Shaping a nanobody against a halobacterial output domain

How does a binder grip a surface where acidic side chains, which favor water, lie beside greasy patches and exposed backbone? That is the problem posed by this site, formed from helices, strands and a loop of a halobacterial output domain-containing protein from Halobacteriales.

The target sequence is: MQTPIETELTYRIDDDQSASEAVLDAVAERVGVDVLDLSTPLYDAVDPEALDAFYRTSGDERAATRVSFEYCGYEVTVSGDGTVALDAVAGGDARLG

The starting nanobody is: EVQLVESGGGLVQPGGSLTLSCAASGFLSDYYFVAWYRQAPGKKRELVAGISRRGGAIYMDSVKGRFTISRDNAKNSVYLQMNSLRAEDTAVYYCAALRYRGDGDQYYWGQGTLVTVSS

In silico complex, binder last:
Amino acid sequence: MQTPIETELTYRIDDDQSASEAVLDAVAERVGVDVLDLSTPLYDAVDPEALDAFYRTSGDERAATRVSFEYCGYEVTVSGDGTVALDAVAGGDARLG
Amino acid sequence: EVQLVESGGGLVQPGGSLTLSCAASGFLSDYYFVAWYRQAPGKKRELVAGISRRGGAIYMDSVKGRFTISRDNAKNSVYLQMNSLRAEDTAVYYCAALRYRGDGDQYYWGQGTLVTVSS
């Protein structure tokens, strides 16, 4: 019997960064590269303006919710409470890791 | 000074479908983000789905796969198609639009439309 691989990691969005910047930092840290070395632009996975707008409206105390999208092999979840969570896509497939 | 008018709310059975519409009195192209929010009694208002000027859609996890947001720039309108409705979807649904004015975001809210999912 195998325990599922722990794939969820969480990062906090700093007060002085946008949600899209936090996603890039989190993914780059998980992959182990500088943000500049990420091979896929965020724009290919999610509209950064829409993501940042979601987060700004969540931080306005009127919305606290989660949105998810795939980026660089991860299911990325951004929460209105200021966290970014990363789960490996296709969790049993070790080809990403 | 822009007005947003929601319509399409009503009573619907679980598993049913409903389409919400949000019509703007100004040019929707002036709004970089248009979204549907909802609020049930005693709960925080939460994003349901949003769409940018470029057409990029974003959805809260609990509605992903069931709801679809779309925009029709010719009609100055944004739509929310809601399928497979559940009792948990019961809420007042608000349309909101964000415009960037040199000193920050301006938020414009509609008055809301009630969606009730009940047998």

All structures and outcomes here are computed, and none has been confirmed by experiment. Numbering runs sequentially along each chain, without an antibody scheme. Each mutant is made from the incumbent, the best binder so far, and compared with it. Changes fall in the nanobody's binding loops, CDR1, CDR2 and CDR3.

What does changing leucine 98 to asparagine in CDR3 do? Predicted binding is improved, and this mutant becomes the incumbent. Leucine rests against target Thr57, whereas asparagine hydrogen-bonds to target Asp47, a natural partner for an amide. The pose shifts too: the binder gives up hydrogen bonds to target Arg56 and Thr57, while its Phe33 meets target Val46 and Asp47 and its Ser52 bonds to the backbone of target Asp44. The gain may reflect this whole rearrangement.

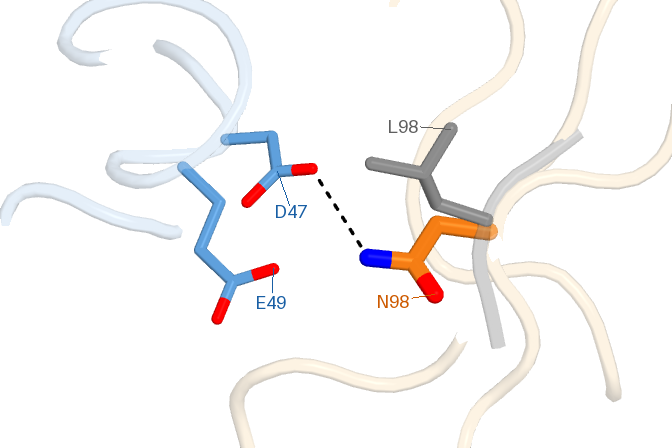
Leucine 98 (gray) to asparagine (orange), with target Asp47 and Glu49 (blue) and the old binder laid onto the new pose. The close-ups each come from a single predicted structure, whose polar contacts are dashed; some don't hold up in repeat predictions, and the text doesn't count them.

What about serine 52 to threonine in CDR2, together with tyrosine 100 to glutamate in CDR3? Predicted binding is greatly improved, and both changes are carried forward. Thr52 keeps the backbone hydrogen bond and, with its extra methyl group, nestles against target Asp44, Ala45 and Val46. Binder Tyr32 gains bonds to the backbone of target Tyr43 and Val46. Position 100 has no lasting contact before or after, so the contacts point to threonine, but neither change is tested alone.

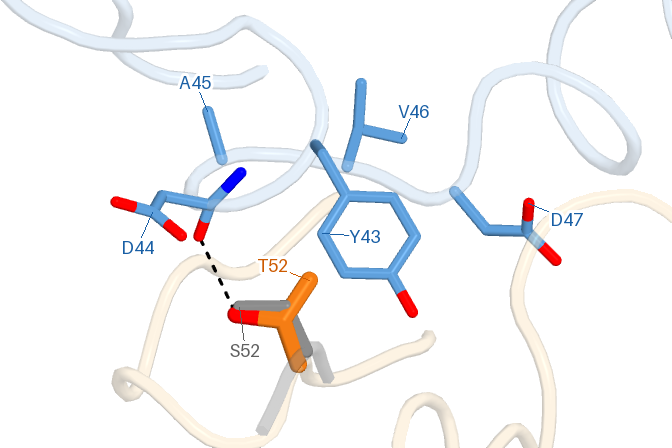
Serine 52 to threonine, with target Tyr43 through Asp47.

How does tyrosine 32 to proline in CDR1 fare? It underperforms severely in silico. Tyrosine's backbone hydrogen bonds and its contacts with target Tyr43 and Asp47 disappear, and in a different pose proline only grazes target Arg56. Proline restricts the backbone and lacks an amide hydrogen, so it may distort the loop.

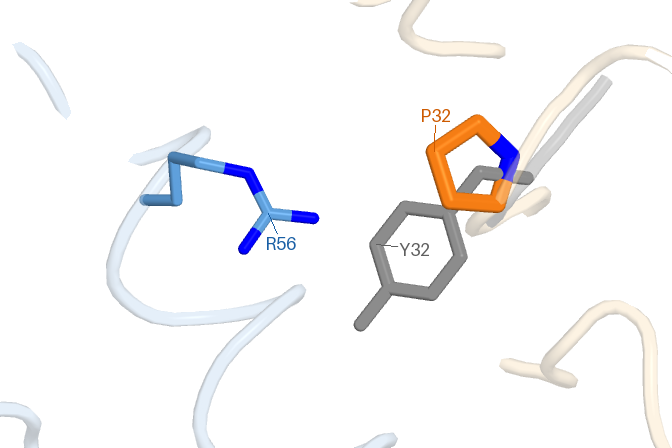
Tyrosine 32 to proline, with target Arg56 and the old binder laid onto the new pose.

What follows from pairing tyrosine 32 to lysine with threonine 52 to phenylalanine? Predicted binding is sharply reduced. The mutant cannot be placed reliably, so its contacts are unknown. Both original residues bond to the target backbone, and a phenyl ring may be too large for threonine's niche, but this pair cannot show which change is responsible.

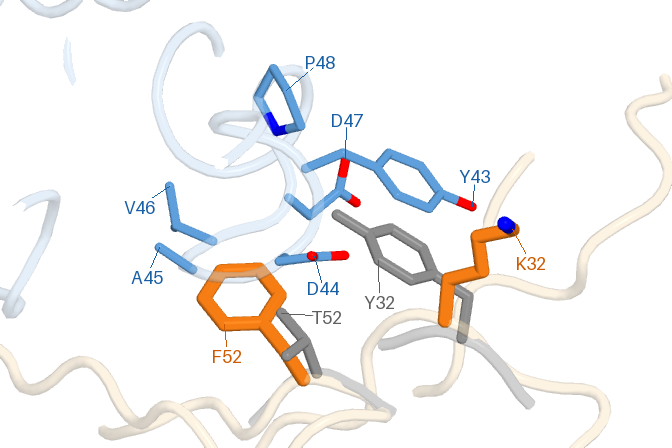
Tyrosine 32 to lysine and threonine 52 to phenylalanine, laid onto the earlier pose beside target Tyr43 through Pro48.

And tyrosine 32 to asparagine, on its own? Predicted binding is essentially unchanged, and the incumbent stays. Asn32 makes no persistent contact, and binder Lys44 loses its hydrogen bond to the backbone of target Thr57. Tyrosine's contacts thus appear dispensable, suggesting that proline's cost comes from loop shape.

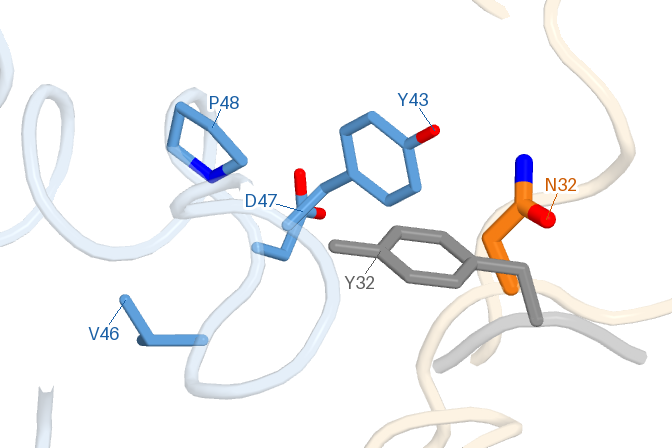
Tyrosine 32 to asparagine, with target Tyr43, Val46, Asp47 and Pro48.

What happens with phenylalanine 33 to leucine in CDR1 plus alanine 57 to phenylalanine in CDR2? This mutant underperforms by a wide margin in silico, and no trustworthy pose emerges. In the incumbent, Phe33 lies against target Asp47 and Ala50, while Ala57 skims target Ala45 and Ser68 through Glu70. Losing a flat ring at 33, crowding at 57, or both could be responsible.

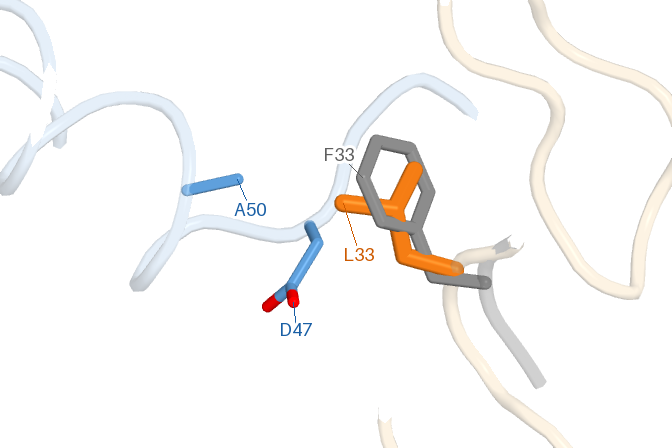
Phenylalanine 33 to leucine, laid onto the earlier pose beside target Asp47 and Ala50.

Does glycine 102 to leucine in CDR3 make a difference? Predicted binding stays about level, so glycine remains. Glycine only brushes target Glu49, and leucine finds no stable partner. A greasy side chain presumably earns little without a matching surface to cover.

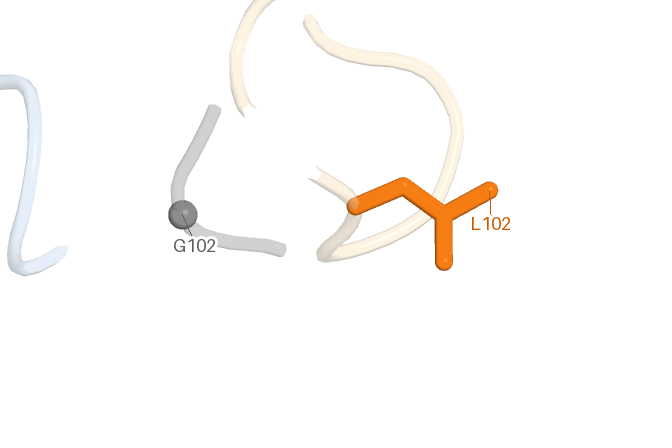
Glycine 102 to leucine, with the old binder laid onto the new pose and no target residue near enough to draw.

What is the effect of isoleucine 58 to serine in CDR2? Predicted binding is reduced. Isoleucine covers a hydrophobic cluster of target Val46, Val67 and Phe69, of which serine reaches only Phe69. Hydrogen bonds from binder Tyr32 to target Val46 and from binder Asn98 to target Asp47 also go. A small polar residue probably leaves the cluster poorly covered and loosens its surroundings.

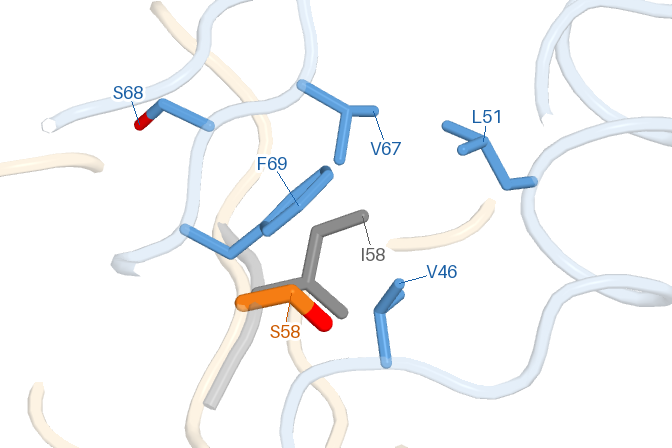
Isoleucine 58 to serine, with target Val46, Leu51 and Val67 through Phe69.

How does arginine 101 to phenylalanine in CDR3 compare? It roughly matches the incumbent in silico and is not kept. Both side chains lean on target Tyr43. Arginine's long chain and flat tip can cover a ring much as another ring can, so its charge seems unnecessary here.

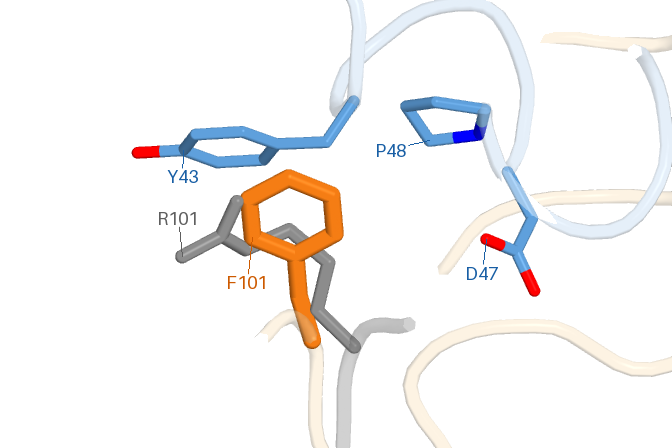
Arginine 101 to phenylalanine, with target Tyr43, Asp47 and Pro48.

What comes of tyrosine 32 to phenylalanine? Predicted binding hardly moves, and tyrosine stays. Removing the hydroxyl removes the hydrogen bonds to the target backbone, while the ring sits against target Tyr43, Asp47 and Pro48. Those bonds may bring little net gain because water can satisfy the same groups.

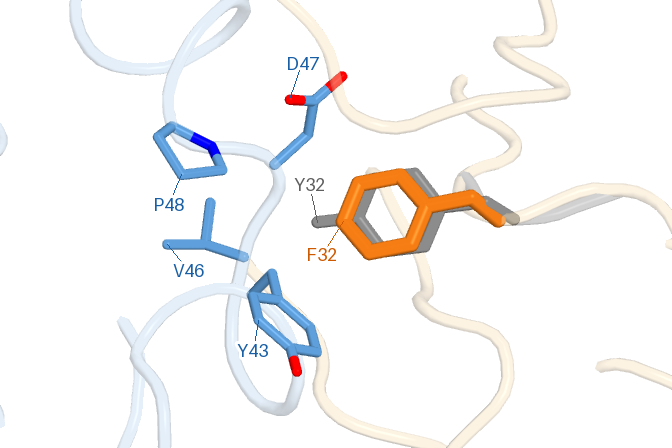
Tyrosine 32 to phenylalanine, with target Tyr43, Val46, Asp47 and Pro48.

Where does tyrosine 59 to tryptophan in CDR2 lead? The mutant underperforms in silico. It preserves the backbone-to-backbone hydrogen bond with target Ser68 and adds contact with target Ser68 and Phe69. However, binder Lys64 loses its bond to target Ser68, as does binder Lys44 to target Thr57. The larger ring may disturb the fit along this strand, despite touching more of it.

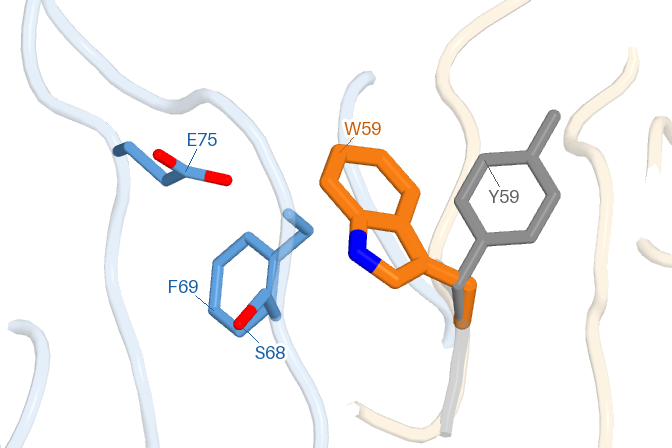
Tyrosine 59 to tryptophan, with target Ser68, Phe69 and Glu75.

What if tyrosine 32 to lysine comes with tyrosine 107 to glutamine in CDR3? Predicted binding is about the same, and neither change is adopted. Lys32 trades tyrosine's backbone bonds for salt bridges to target Asp47 and Glu49. Meanwhile, position 107 loses its hydrogen bond to target Asp47, and binder Asp105 approaches the like-charged target Glu49, so gains and losses may cancel. Lysine's acceptance here casts suspicion on Phe52 in the earlier pairing.

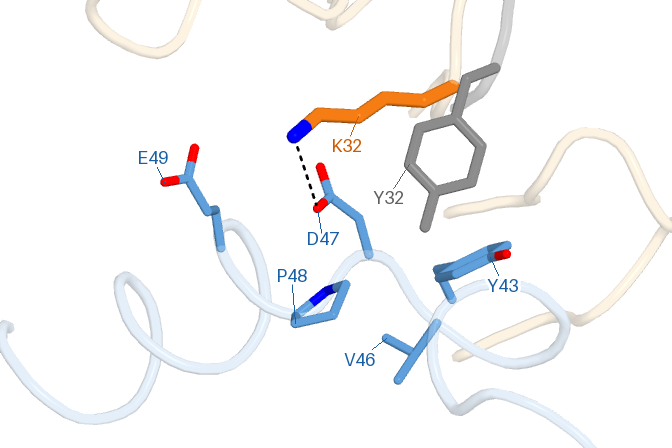
Tyrosine 32 to lysine, with target Tyr43 and Val46 through Glu49.

How do alanine 57 to glycine and isoleucine 58 to valine work together? They reduce predicted binding. The pose shifts, glycine loses alanine's light contacts, and valine retains target Val46 and Val67 but misses Phe69. Binder Tyr32 also loses its bond to target Val46. Shorter reach at 58 and a looser backbone at 57 are both plausible causes.

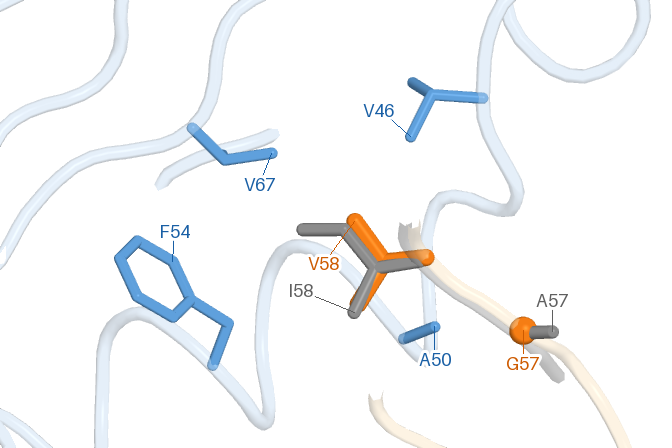
Alanine 57 to glycine and isoleucine 58 to valine, with target Val46, Ala50, Phe54 and Val67 and the old binder laid onto the new pose.

What does arginine 101 to valine do? Predicted binding is greatly reduced. The contact with target Tyr43 vanishes, and the binder adopts another pose. Since phenylalanine is tolerated here, valine may simply be too short to reach that ring, or its branching may bend CDR3 unfavorably.

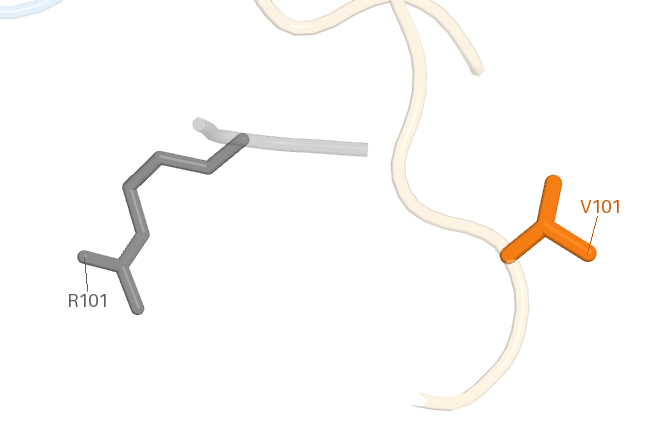
Arginine 101 to valine, with the old binder laid onto the new pose and no target residue near enough to draw.

And alanine 57 to glycine combined with arginine 101 to lysine? In silico, this mutant underperforms the incumbent. Lysine still meets target Tyr43, and glycine skims the same target residues as alanine, so the contacts do not explain the loss. Both mutants containing Gly57 fall behind, but each carries another change.

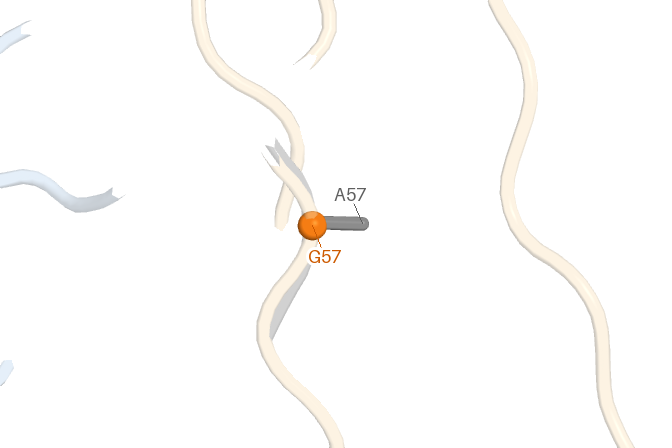
Alanine 57 to glycine, with no target residue near enough to draw.

How does tyrosine 59 to serine fare? Predicted binding is effectively unchanged, leaving the incumbent in place. The main-chain hydrogen bond to target Ser68 survives, although binder Thr52 slips away from target Ala45. A bond between backbones needs no aromatic ring, which probably explains the tolerance.

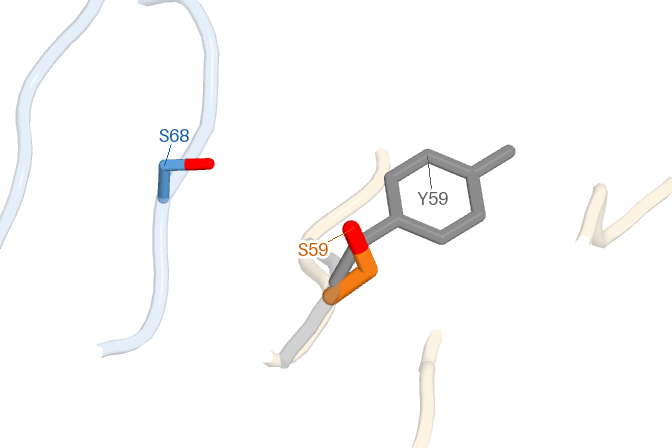
Tyrosine 59 to serine, with target Ser68.

What results from glycine 56 to histidine with alanine 57 to valine, both in CDR2? The mutant underperforms heavily in silico. Gly56 originally sits lightly by target Asp44 and Ala45. In the mutant's different pose, histidine hydrogen-bonds to target Asp47 and Glu49, and valine grazes target Asp47 and Ala50. Added bulk at either position may prevent the earlier fit, at a cost the new bonds do not repay.

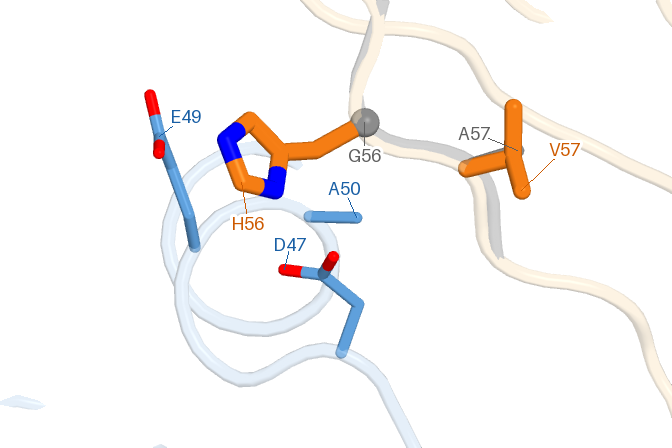
Glycine 56 to histidine and alanine 57 to valine, with target Asp47, Glu49 and Ala50 and the old binder laid onto the new pose.

What about tyrosine 59 to threonine? It performs on a par with the incumbent in silico and is not retained. Like serine, threonine keeps the backbone bond to target Ser68, while binder Thr52 loses touch with target Ala45. Again the main chain seems to do the work.

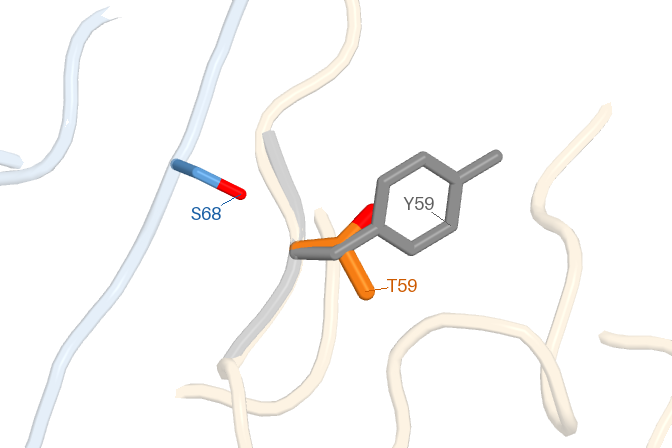
Tyrosine 59 to threonine, with target Ser68.

What happens when threonine 52 to lysine joins aspartate 103 to lysine in CDR3? Predicted binding is steeply reduced, and the binder's placement becomes too uncertain to read. Threonine fits closely against target Asp44 through Val46, while aspartate only brushes target Glu49. Positive charge might seem suited to this acidic surface, but lysine may be too long for the niche at 52. The two effects cannot be separated.

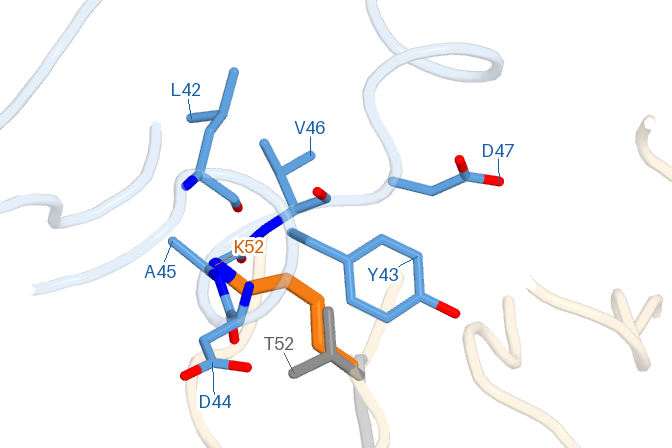
Threonine 52 to lysine, laid onto the earlier pose beside target Leu42 through Asp47.

Which design is best overall? It combines leucine 98 to asparagine, serine 52 to threonine and tyrosine 100 to glutamate. It far outperforms the starting nanobody in silico, and its interface is predicted with confidence.

Its sequence is: EVQLVESGGGLVQPGGSLTLSCAASGFLSDYYFVAWYRQAPGKKRELVAGITRRGGAIYMDSVKGRFTISRDNAKNSVYLQMNSLRAEDTAVYYCAANRERGDGDQYYWGQGTLVTVSS

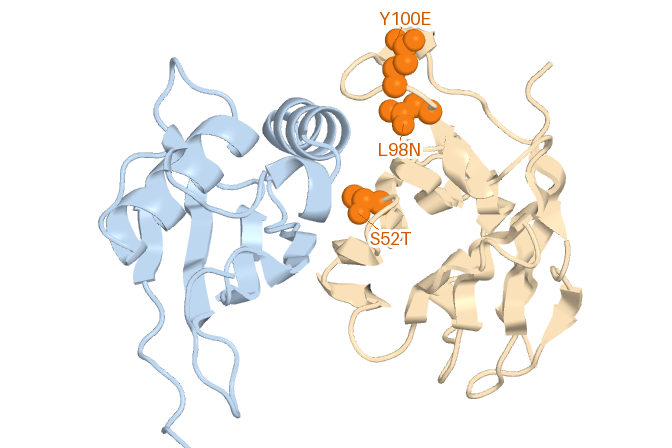
The final complex, with the target pale blue, the binder pale orange and side chains that differ from the start as orange spheres.

So what does this target want from a binder? Along the target's stretch from Tyr43 to Asp47, the predictions favor a close fit with well-placed hydrogen bonds. That means an amide at binder position 98 for target Asp47, compact threonine at 52 against the target backbone (seen only alongside binder Glu100), and a side chain with a broad, flat end at 101, arginine or phenylalanine, over target Tyr43. Toward the target's strands, they favor hydrophobic isoleucine at 58 across target Val46, Val67 and Phe69. Backbone bonds from binder positions 59 and 61 to target Ser68 and Arg66 extend the modelled interface, with salt bridges from binder Asp61 to target Arg66 and binder Lys64 to target Glu75.

The predictions leave room for variety at binder positions 32, 59 and 102, but disfavor proline at 32, serine at 58, tryptophan at 59 and valine at 101. On the weaker evidence of paired changes, they also favor keeping the binder's Phe33, Gly56 and Ala57, and avoiding long or bulky side chains at 52.